User: The target is a RelE/ParE family toxin from a type II toxin-antitoxin system of a Marinimicrobia bacterium, and the binder is a nanobody.

Target sequence: MSRKKGDREKQIEDSKMRWLTRYTDWAVKRLRFDEFDEASANEFLLKVKAEILKRFPGREKEYFLIYHRRFARILLKRGIIIELYDSNAIN

Starting design: QVQLQESGGGLVQAGGSLRLSCAKSGRNFYPALVGWFRQAPGKEREFVAAIYWLVGSTNYADSVKGRFTILRDKGMNTAYLQMNSLEPEDTAVYYCAASETLYQGEEYYEFWGQGTQVTVSS

Backbone model:
Amino acid sequence: MSRKKGDREKQIEDSKMRWLTRYTDWAVKRLRFDEFDEASANEFLLKVKAEILKRFPGREKEYFLIYHRRFARILLKRGIIIELYDSNAIN
Amino acid sequence: QVQLQESGGGLVQAGGSLRLSCAKSGRNFYPALVGWFRQAPGKEREFVAAIYWLVGSTNYADSVKGRFTILRDKGMNTAYLQMNSLEPEDTAVYYCAASETLYQGEEYYEFWGQGTQVTVSS
């Protein structure tokens, strides 16, 4: 039974990566094409952050560096400036 | 304006080891996926290894499993490829690549280094 533990852990991790791939692709499409103002953009980003960090707990710093900044750039190109709320820090 | 720079290539005997590094330039760029590819003379460029930047999960080509390890530093600024038990068939130019997406195909990587030569003598 324990001889298969490493394969199961890899399979679970692979499944989470496939989910992350599709979810972030979906989120980027929403950010590029849906109608937003600053309030609705922030609300959407909070939902996306919550869904990702639910599946990858303890990765708040990595999420901010990799995804939050990317999402903020997408919105900025559309003229939508969002609050940097992940750490309540203004950079 | 993102640039990737490989280093650590060189000449090594069969059975030996090398560590390649991939440093990014340009502040505030953090990819979702970093990969290593290689191209031997007369062959198409092929996948070697990738690391998911969020969690550090890895994938490897079958030909390098158990011999190569892809890593990232704690600060998330540098990727490494530790290459052990090198064989002459590993001789190639090694390229670092990065993507803001997690799609695996070579065509999805937006940023590429210029490559570093690894030569494994028999």
């Amino acid at each position: 039974m324990s001889r298969k533990k490493g394969d199961r852990e890899k399979q679970i991790e692979d499944s989470k990566m496939r989910w992350l791939t599709r979810y972030t692709d979906w989120a980027v499409k929403r950010l590029r094409f849906d109608e937003f103002d600053e309030a609705s953009a922030n609300e959407f980003l909070l939902k996306v952050k919550a869904e990702i960090l639910k599946r990858f707990p303890g990765r708040e710093k990595e999420y901010f560096l990799i995804y939050h900044r990317r999402f903020a750039r997408i919105l900025l190109k559309r003229g939508i400036i969002i609050e940097l709320y992940d750490s309540n820090a203004i950079n | 304006q993102v640039q990737l720079q490989e280093s650590g290539g060189g000449l090594v005997q069969a059975g030996g080891s090398l560590r390649l590094s991939c440093a990014k330039s340009g502040r505030n760029f953090y990819p979702a996926l970093v990969g290593w590819f290689r191209q031997a003379p007369g062959k198409e460029r092929e996948f070697v290894a990738a690391i998911y930047w969020l969690v550090g999960s890895t994938n490897y080509a079958d030909s390098v499993k158990g011999r190569f390890t892809i890593l990232r530093d704690k600060g998330m600024n540098t990727a490494y490829l530790q290459m052990n038990s090198l064989e002459p068939e590993d001789t190639a130019v090694y390229y670092c690549a990065a993507s803001e997406t997690l799609y695996q195909g070579e065509e999805y990587y937006e940023f590429w280094g210029q490559g570093t030569q690894v030569t494994v003598s028999s």

How does this design sit on the target?

Advisor: All structures and outcomes here are unverified predictions from a structural model, not measurements. Numbering is sequential along each chain, with no antibody scheme.

The nanobody covers a mostly helical surface. In CDR1, Y30 rests on target L65 and I66. CDR2 sets L54 and V55 against target F56 and hydrogen-bonds to target K10 and E13. In CDR3, E100 forms a salt bridge with target R73, L102 lies on target L20 and T21, and Y103 hydrogen-bonds to target D25.

User: Do F29Y, Y30I and W53Q together tend to improve or spoil binding?

Advisor: They are predicted to improve it, making this the best design so far. The smaller I30 keeps target L65 and I66, Q53 keeps target I66, and position 29 still has no lasting contact. Binder L54 leaves target I66 for L20, Y63 and Y67. Trimming bulky rings may let it settle deeper, but no single mutation can take the credit.

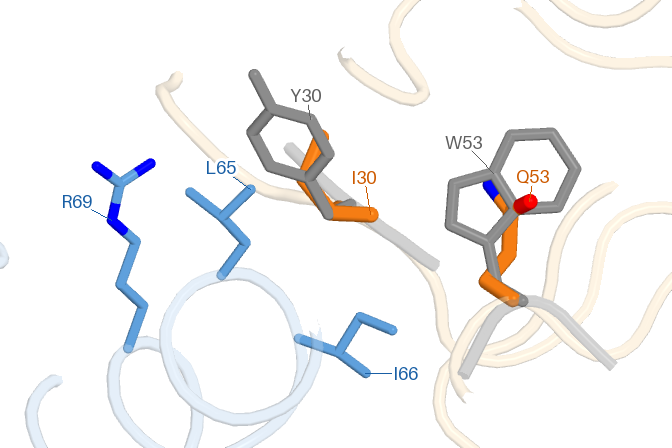
Y30I and W53Q near target L65, I66 and R69, with old side chains gray, new ones orange and target residues blue. Dashes in these pictures mark polar contacts in a single prediction; the discussion ignores those that don't recur across predictions.

User: Quick check on V55L: gain, loss, or wash?

Advisor: A predicted wash, so V55 stays. Leucine keeps valine's contacts with target M17, F56 and R59 and also reaches target E13, though extra hydrocarbon probably offers that carboxylate little.

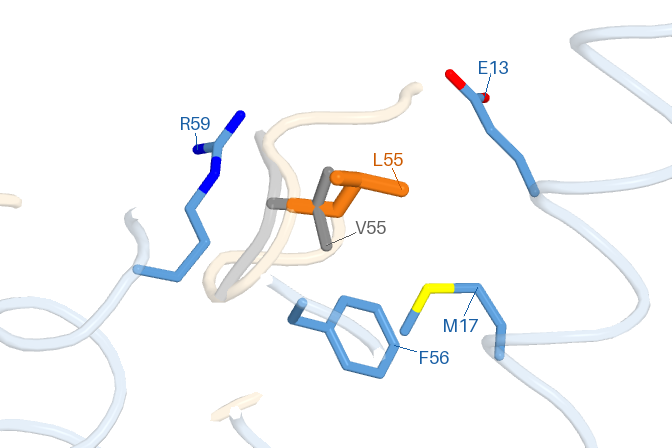
V55L among target E13, M17, F56 and R59.

User: Is L54K an improvement over the best design so far?

Advisor: No, it is predicted to be a large step backward. L54 nestles among target L20, F56, E62, Y63 and Y67, whereas the lysine mutant cannot be placed reliably. Burying a charge in this mostly hydrophobic pocket is the likely cost.

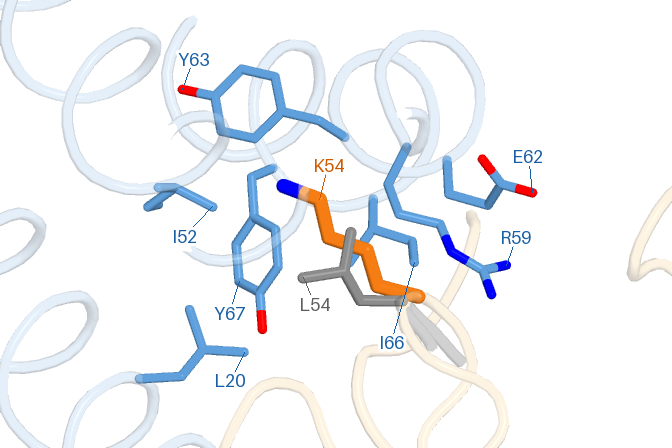
L54K laid onto the earlier design's pose, near target L20, E62, Y63 and Y67.

User: Hypothetically, would A32V make binding worse or better?

Advisor: Much worse, in the prediction. Alanine only grazes target I66 and Y67, while valine presses against them. More contact need not mean a better fit, and the branched side chain may crowd this spot.

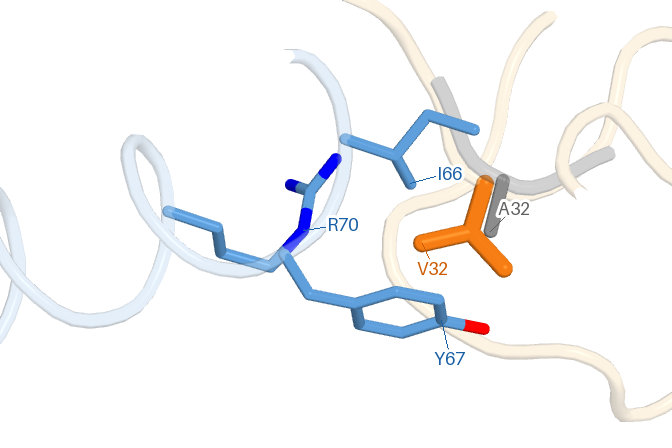
A32V beside target I66, Y67 and R70.

User: Does V55N make the association less stable?

Advisor: No, it is expected to become more stable, and N55 is carried forward. Asparagine gives up valine's contact with target M17, keeps F56 and the backbone hydrogen bond to R59, and adds a hydrogen bond to target E13. Binder N59 also bonds to target K10. An amide seems to suit this polar rim better than valine or leucine does.

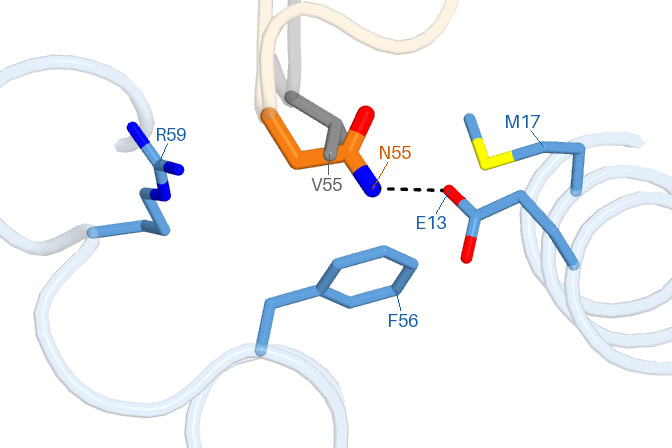
V55N among target E13, M17, F56 and R59.

User: Do I30V, Y52L and Y103F improve binding or spoil it?

Advisor: They are predicted to spoil it badly. V30 keeps its packing and gains a backbone hydrogen bond with target L65, but L52 loses tyrosine's contact with target M17, and F103 lacks the hydroxyl that bonds to target D25. Binder E100 also loses its salt bridge to target R73. Any of these could contribute.

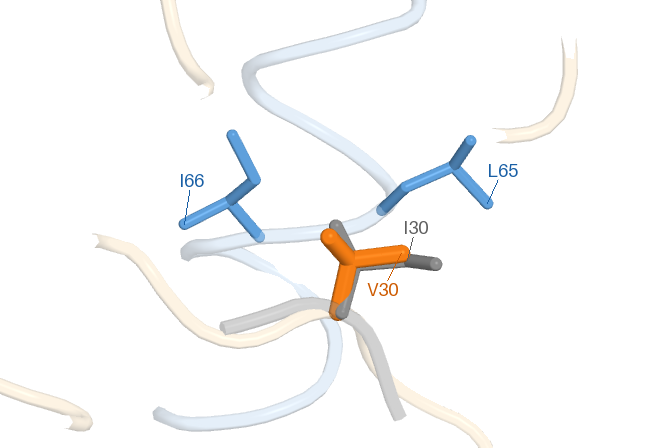
I30V beside target L65 and I66.

User: Is Y103R a gain, a loss, or a wash?

Advisor: A wash, as modelled, so Y103 stays. Tyrosine lies on target T21 and hydrogen-bonds to target D25. Arginine swaps these for a salt bridge to the same aspartate, apparently an even trade.

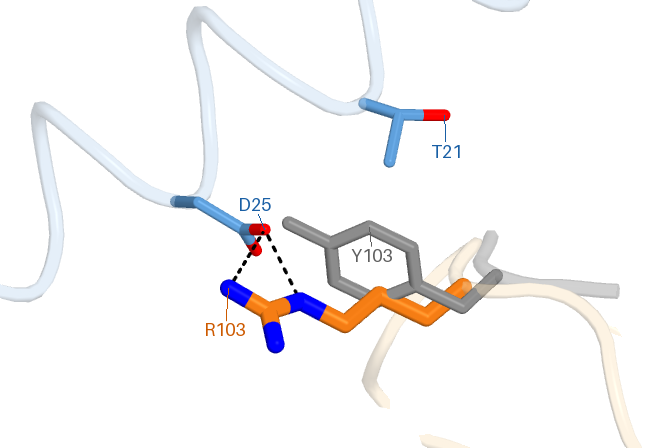
Y103R beside target T21 and D25.

User: Does L54Y improve on the best design so far?

Advisor: No, predicted binding falls sharply. The nanobody adopts another pose, with Y54 away from leucine's pocket and against target W19, R22, Y23 and W26. The long, polar-tipped ring probably does not fit the original site.

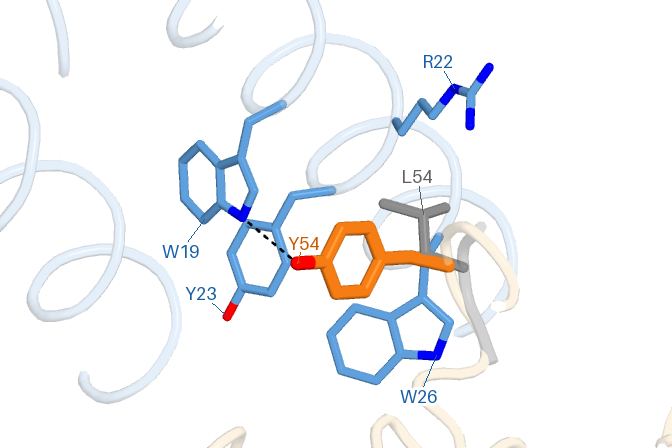
L54Y near target W19, R22, Y23 and W26, with the earlier binder laid onto the mutant's pose.

User: Would L54M make the binder worse or better?

Advisor: Worse, by prediction. Methionine keeps leucine's partners and adds target I66, but binder S57 loses target E13 and binder E100 loses its salt bridge to target R73. The longer, more flexible chain may seat the loops less well.

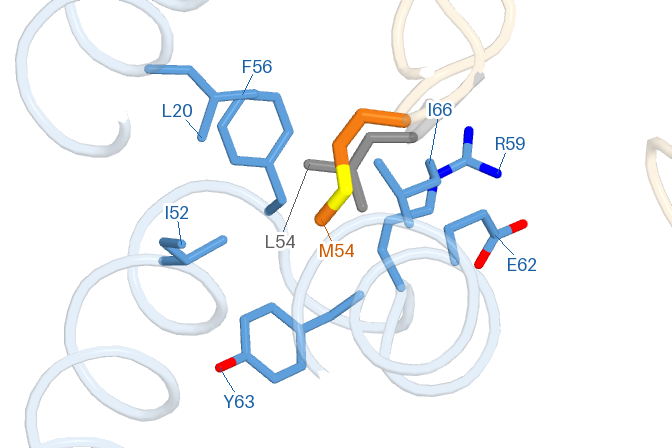
L54M among target L20, F56, E62, Y63 and I66.

User: Does I30Y destabilize the complex?

Advisor: Yes, the modelled complex is far less stable. Tyrosine touches target L65 and I66 just as isoleucine does, yet binder Y29, Q53 and L54 lose target R73, I66 and L20, respectively. This reversal supports I30 on its own, perhaps because a compact side chain lets its neighbors approach.

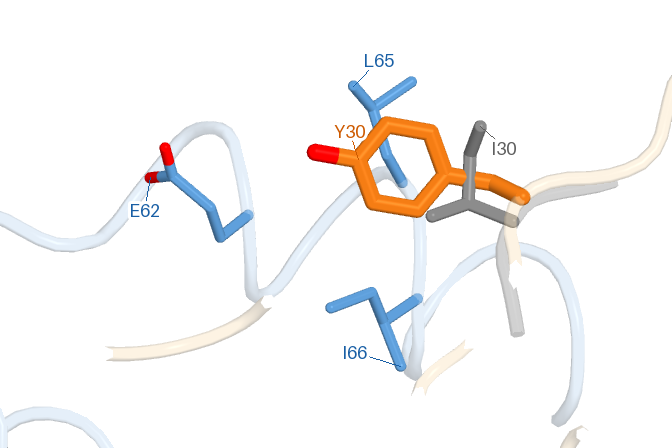
I30Y beside target E62, L65 and I66.

User: Do N28D, L102E and Y103R tend to help or harm binding?

Advisor: Neither, the prediction suggests, so none is kept. D28 gains a backbone hydrogen bond to target R69, E102 adds hydrogen bonds with target T24 and Y67 to leucine's contacts, and R103 pairs with target D25. Binder L54 loses target Y63, which, along with the cost of stripping water from charges, may cancel the gains.

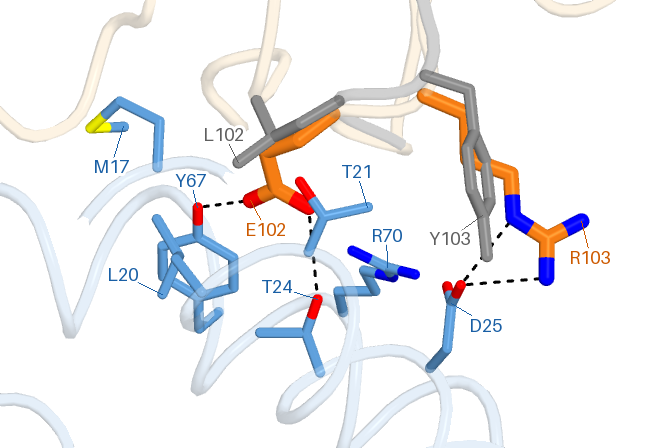
L102E and Y103R near target L20, T21, T24, D25 and Y67.

User: And N28D and L102E with Q104R: gain, loss, or wash?

Advisor: A computed wash. E102 again bonds to target T24 and Y67, D28 only brushes the target, and R104, like glutamine, finds no lasting partner. Binder N55 and N59 lose their hydrogen bonds to target E13 and K10, possibly offsetting the new ones.

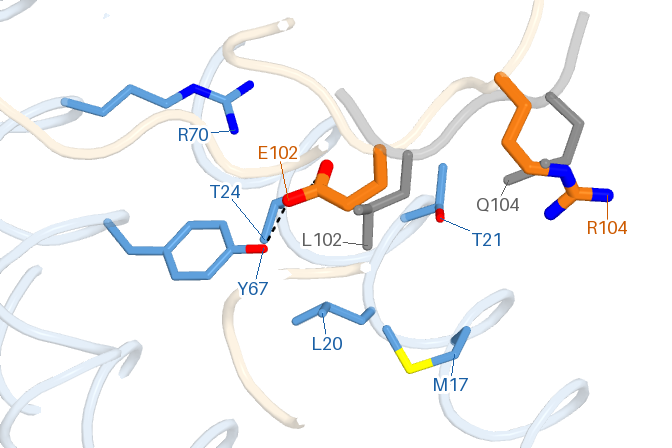
L102E and Q104R with target L20, T21, T24 and Y67.

User: Is Y29F an improvement?

Advisor: No, it is a large predicted step backward. Y29 lies against target R73, which phenylalanine hardly reaches. Binder Q53 and L54 also lose target I66 and Y63. The hydroxyl may help position CDR1, though the contacts do not fully explain so large an effect.

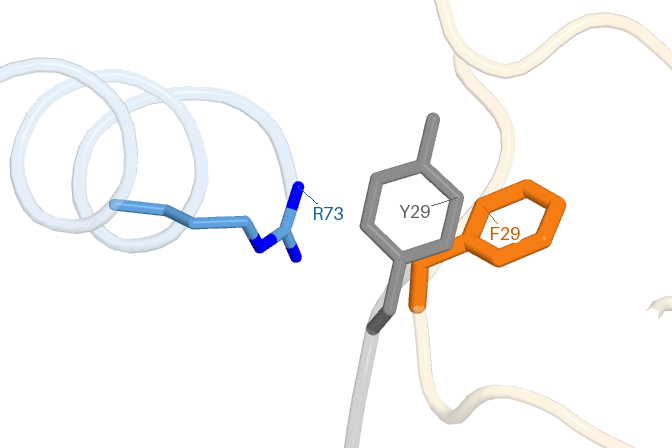
Y29F beside target R73.

User: Would Y29H, Y52H and L54F bind worse or better?

Advisor: Worse, as modelled. Position 29 moves from target R73 to R69 and R70, H52 keeps target M17, and F54 touches more of the pocket than leucine does. However, binder N55 loses target F56 and binder S57 loses target E13. The ring may displace CDR2, but its effect is not isolated.

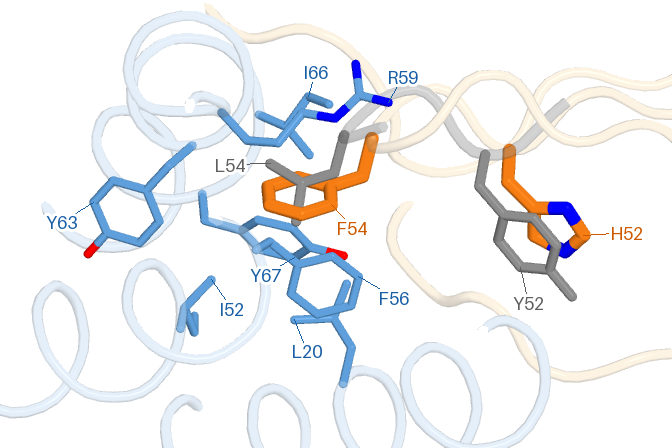
L54F and Y52H with target L20, F56, Y63, I66 and Y67.

User: Does N28D alone make the association less stable?

Advisor: No, predicted stability is about the same, so N28 stays. Asparagine skims target R69, while aspartate makes a backbone hydrogen bond there and a salt bridge to target R73. Competition from water may leave little net benefit.

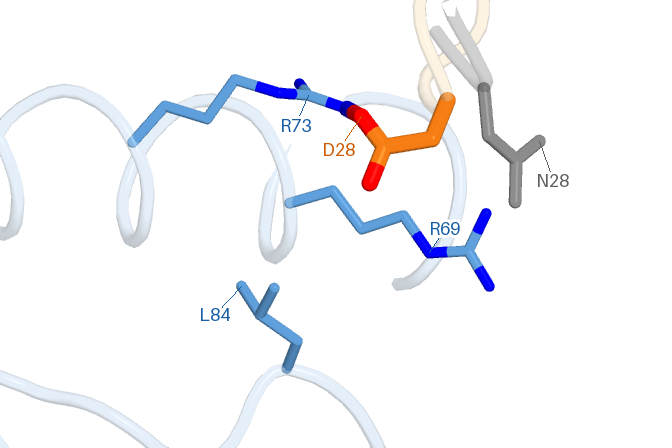
N28D near target R69, R73 and L84.

User: Do Y52F, N55K and S57D improve or spoil binding?

Advisor: They are expected to spoil it severely, and no reliable placement emerges. Before the mutations, Y52 rests on target M17 while N55 and S57 hydrogen-bond to target E13. D57 might repel that glutamate and K55 might repel target R59, but the causes cannot be separated.

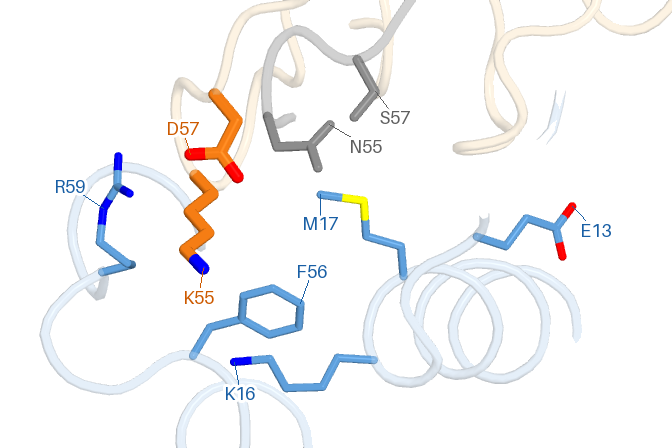
N55K and S57D with target E13, K16, M17, F56 and R59.

User: Gain, loss, or wash for L102S?

Advisor: A predicted gain, and S102 joins the best design so far. Leucine's packing against target L20 and T21 gives way to backbone and side-chain hydrogen bonds with that threonine. Binder N55 and S57 also reach target M17. A small polar residue plausibly lets the binder sit closer to this helix.

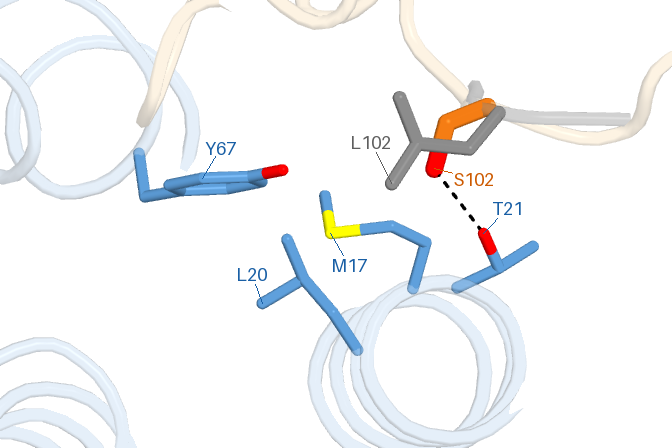
L102S near target M17, L20, T21 and Y67.

User: Is A32K an improvement over that design?

Advisor: No, predicted binding is far weaker. Lysine touches target Y67, as alanine now does, but binder N55 and S57 lose target M17 even as CDR1 gains contacts. As with valine, there seems to be too little room.

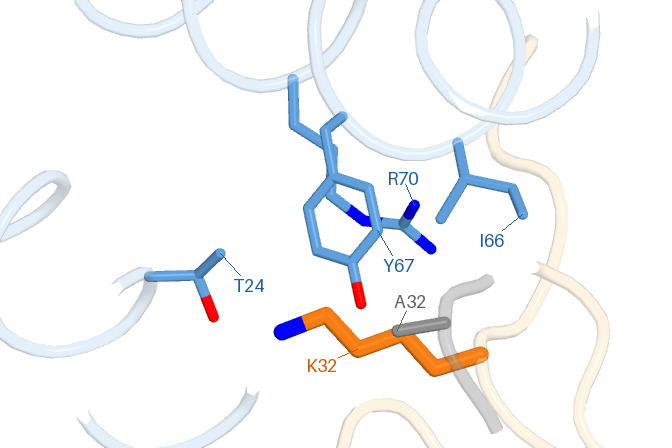
A32K near target T24, I66, Y67 and R70.

User: Would N28T, L54I and N55F make binding worse or better?

Advisor: Far worse, in the prediction. T28 gains a backbone hydrogen bond to target R69, and I54 stays in the pocket, trading target R59 for M17 and I66. F55 loses asparagine's hydrogen bonds to target E13 and R59. That loss or isoleucine's different branching could be responsible.

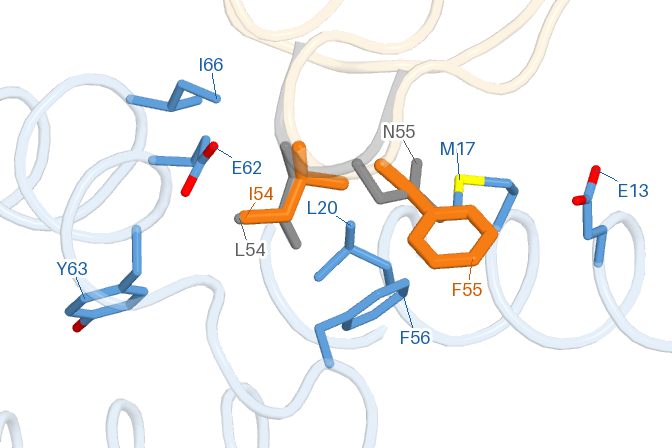
L54I and N55F among target E13, M17, L20, F56 and I66.

User: Which design is best overall, and what does this target want from a binder?

Advisor: The best carries F29Y, Y30I, W53Q, V55N and L102S. It is predicted to bind far better than the start, with a confidently modelled interface.

Final design: QVQLQESGGGLVQAGGSLRLSCAKSGRNYIPALVGWFRQAPGKEREFVAAIYQLNGSTNYADSVKGRFTILRDKGMNTAYLQMNSLEPEDTAVYYCAASETSYQGEEYYEFWGQGTQVTVSS

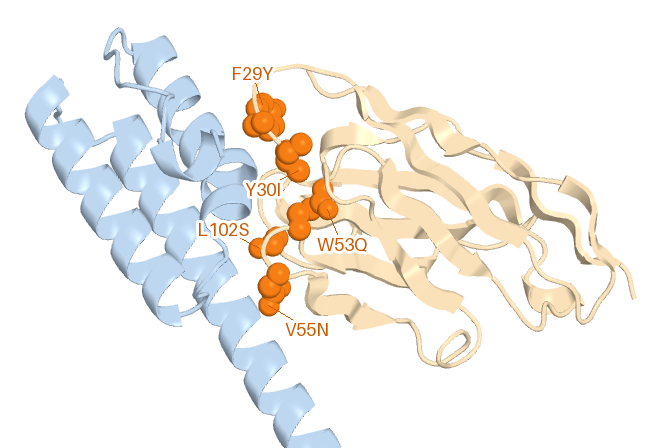
The final complex, with the target pale blue, the binder pale orange and side chains that differ from the start as orange spheres.

The predictions favor leucine at binder position 54, in the pocket lined by target L20, F56, Y63 and Y67. Around it, they favor hydrogen-bond donors at 55 and 57 facing target E13, with Y52 resting on target M17. In CDR1 they prefer tyrosine at 29 against target R73, isoleucine at 30 on target L65 and I66, and a small alanine at 32. Q53 touches target I66, but its own contribution is untested. In CDR3 they favor serine at 102 for target T21, and tyrosine or arginine at 103 for target D25.

Added charges at 28, 102 and 104 bring no predicted benefit in the mutants tried. The predictions argue against enlarging 32, returning tyrosine to 30, removing the hydroxyl at 29, or putting a charge, a ring or a longer chain at 54.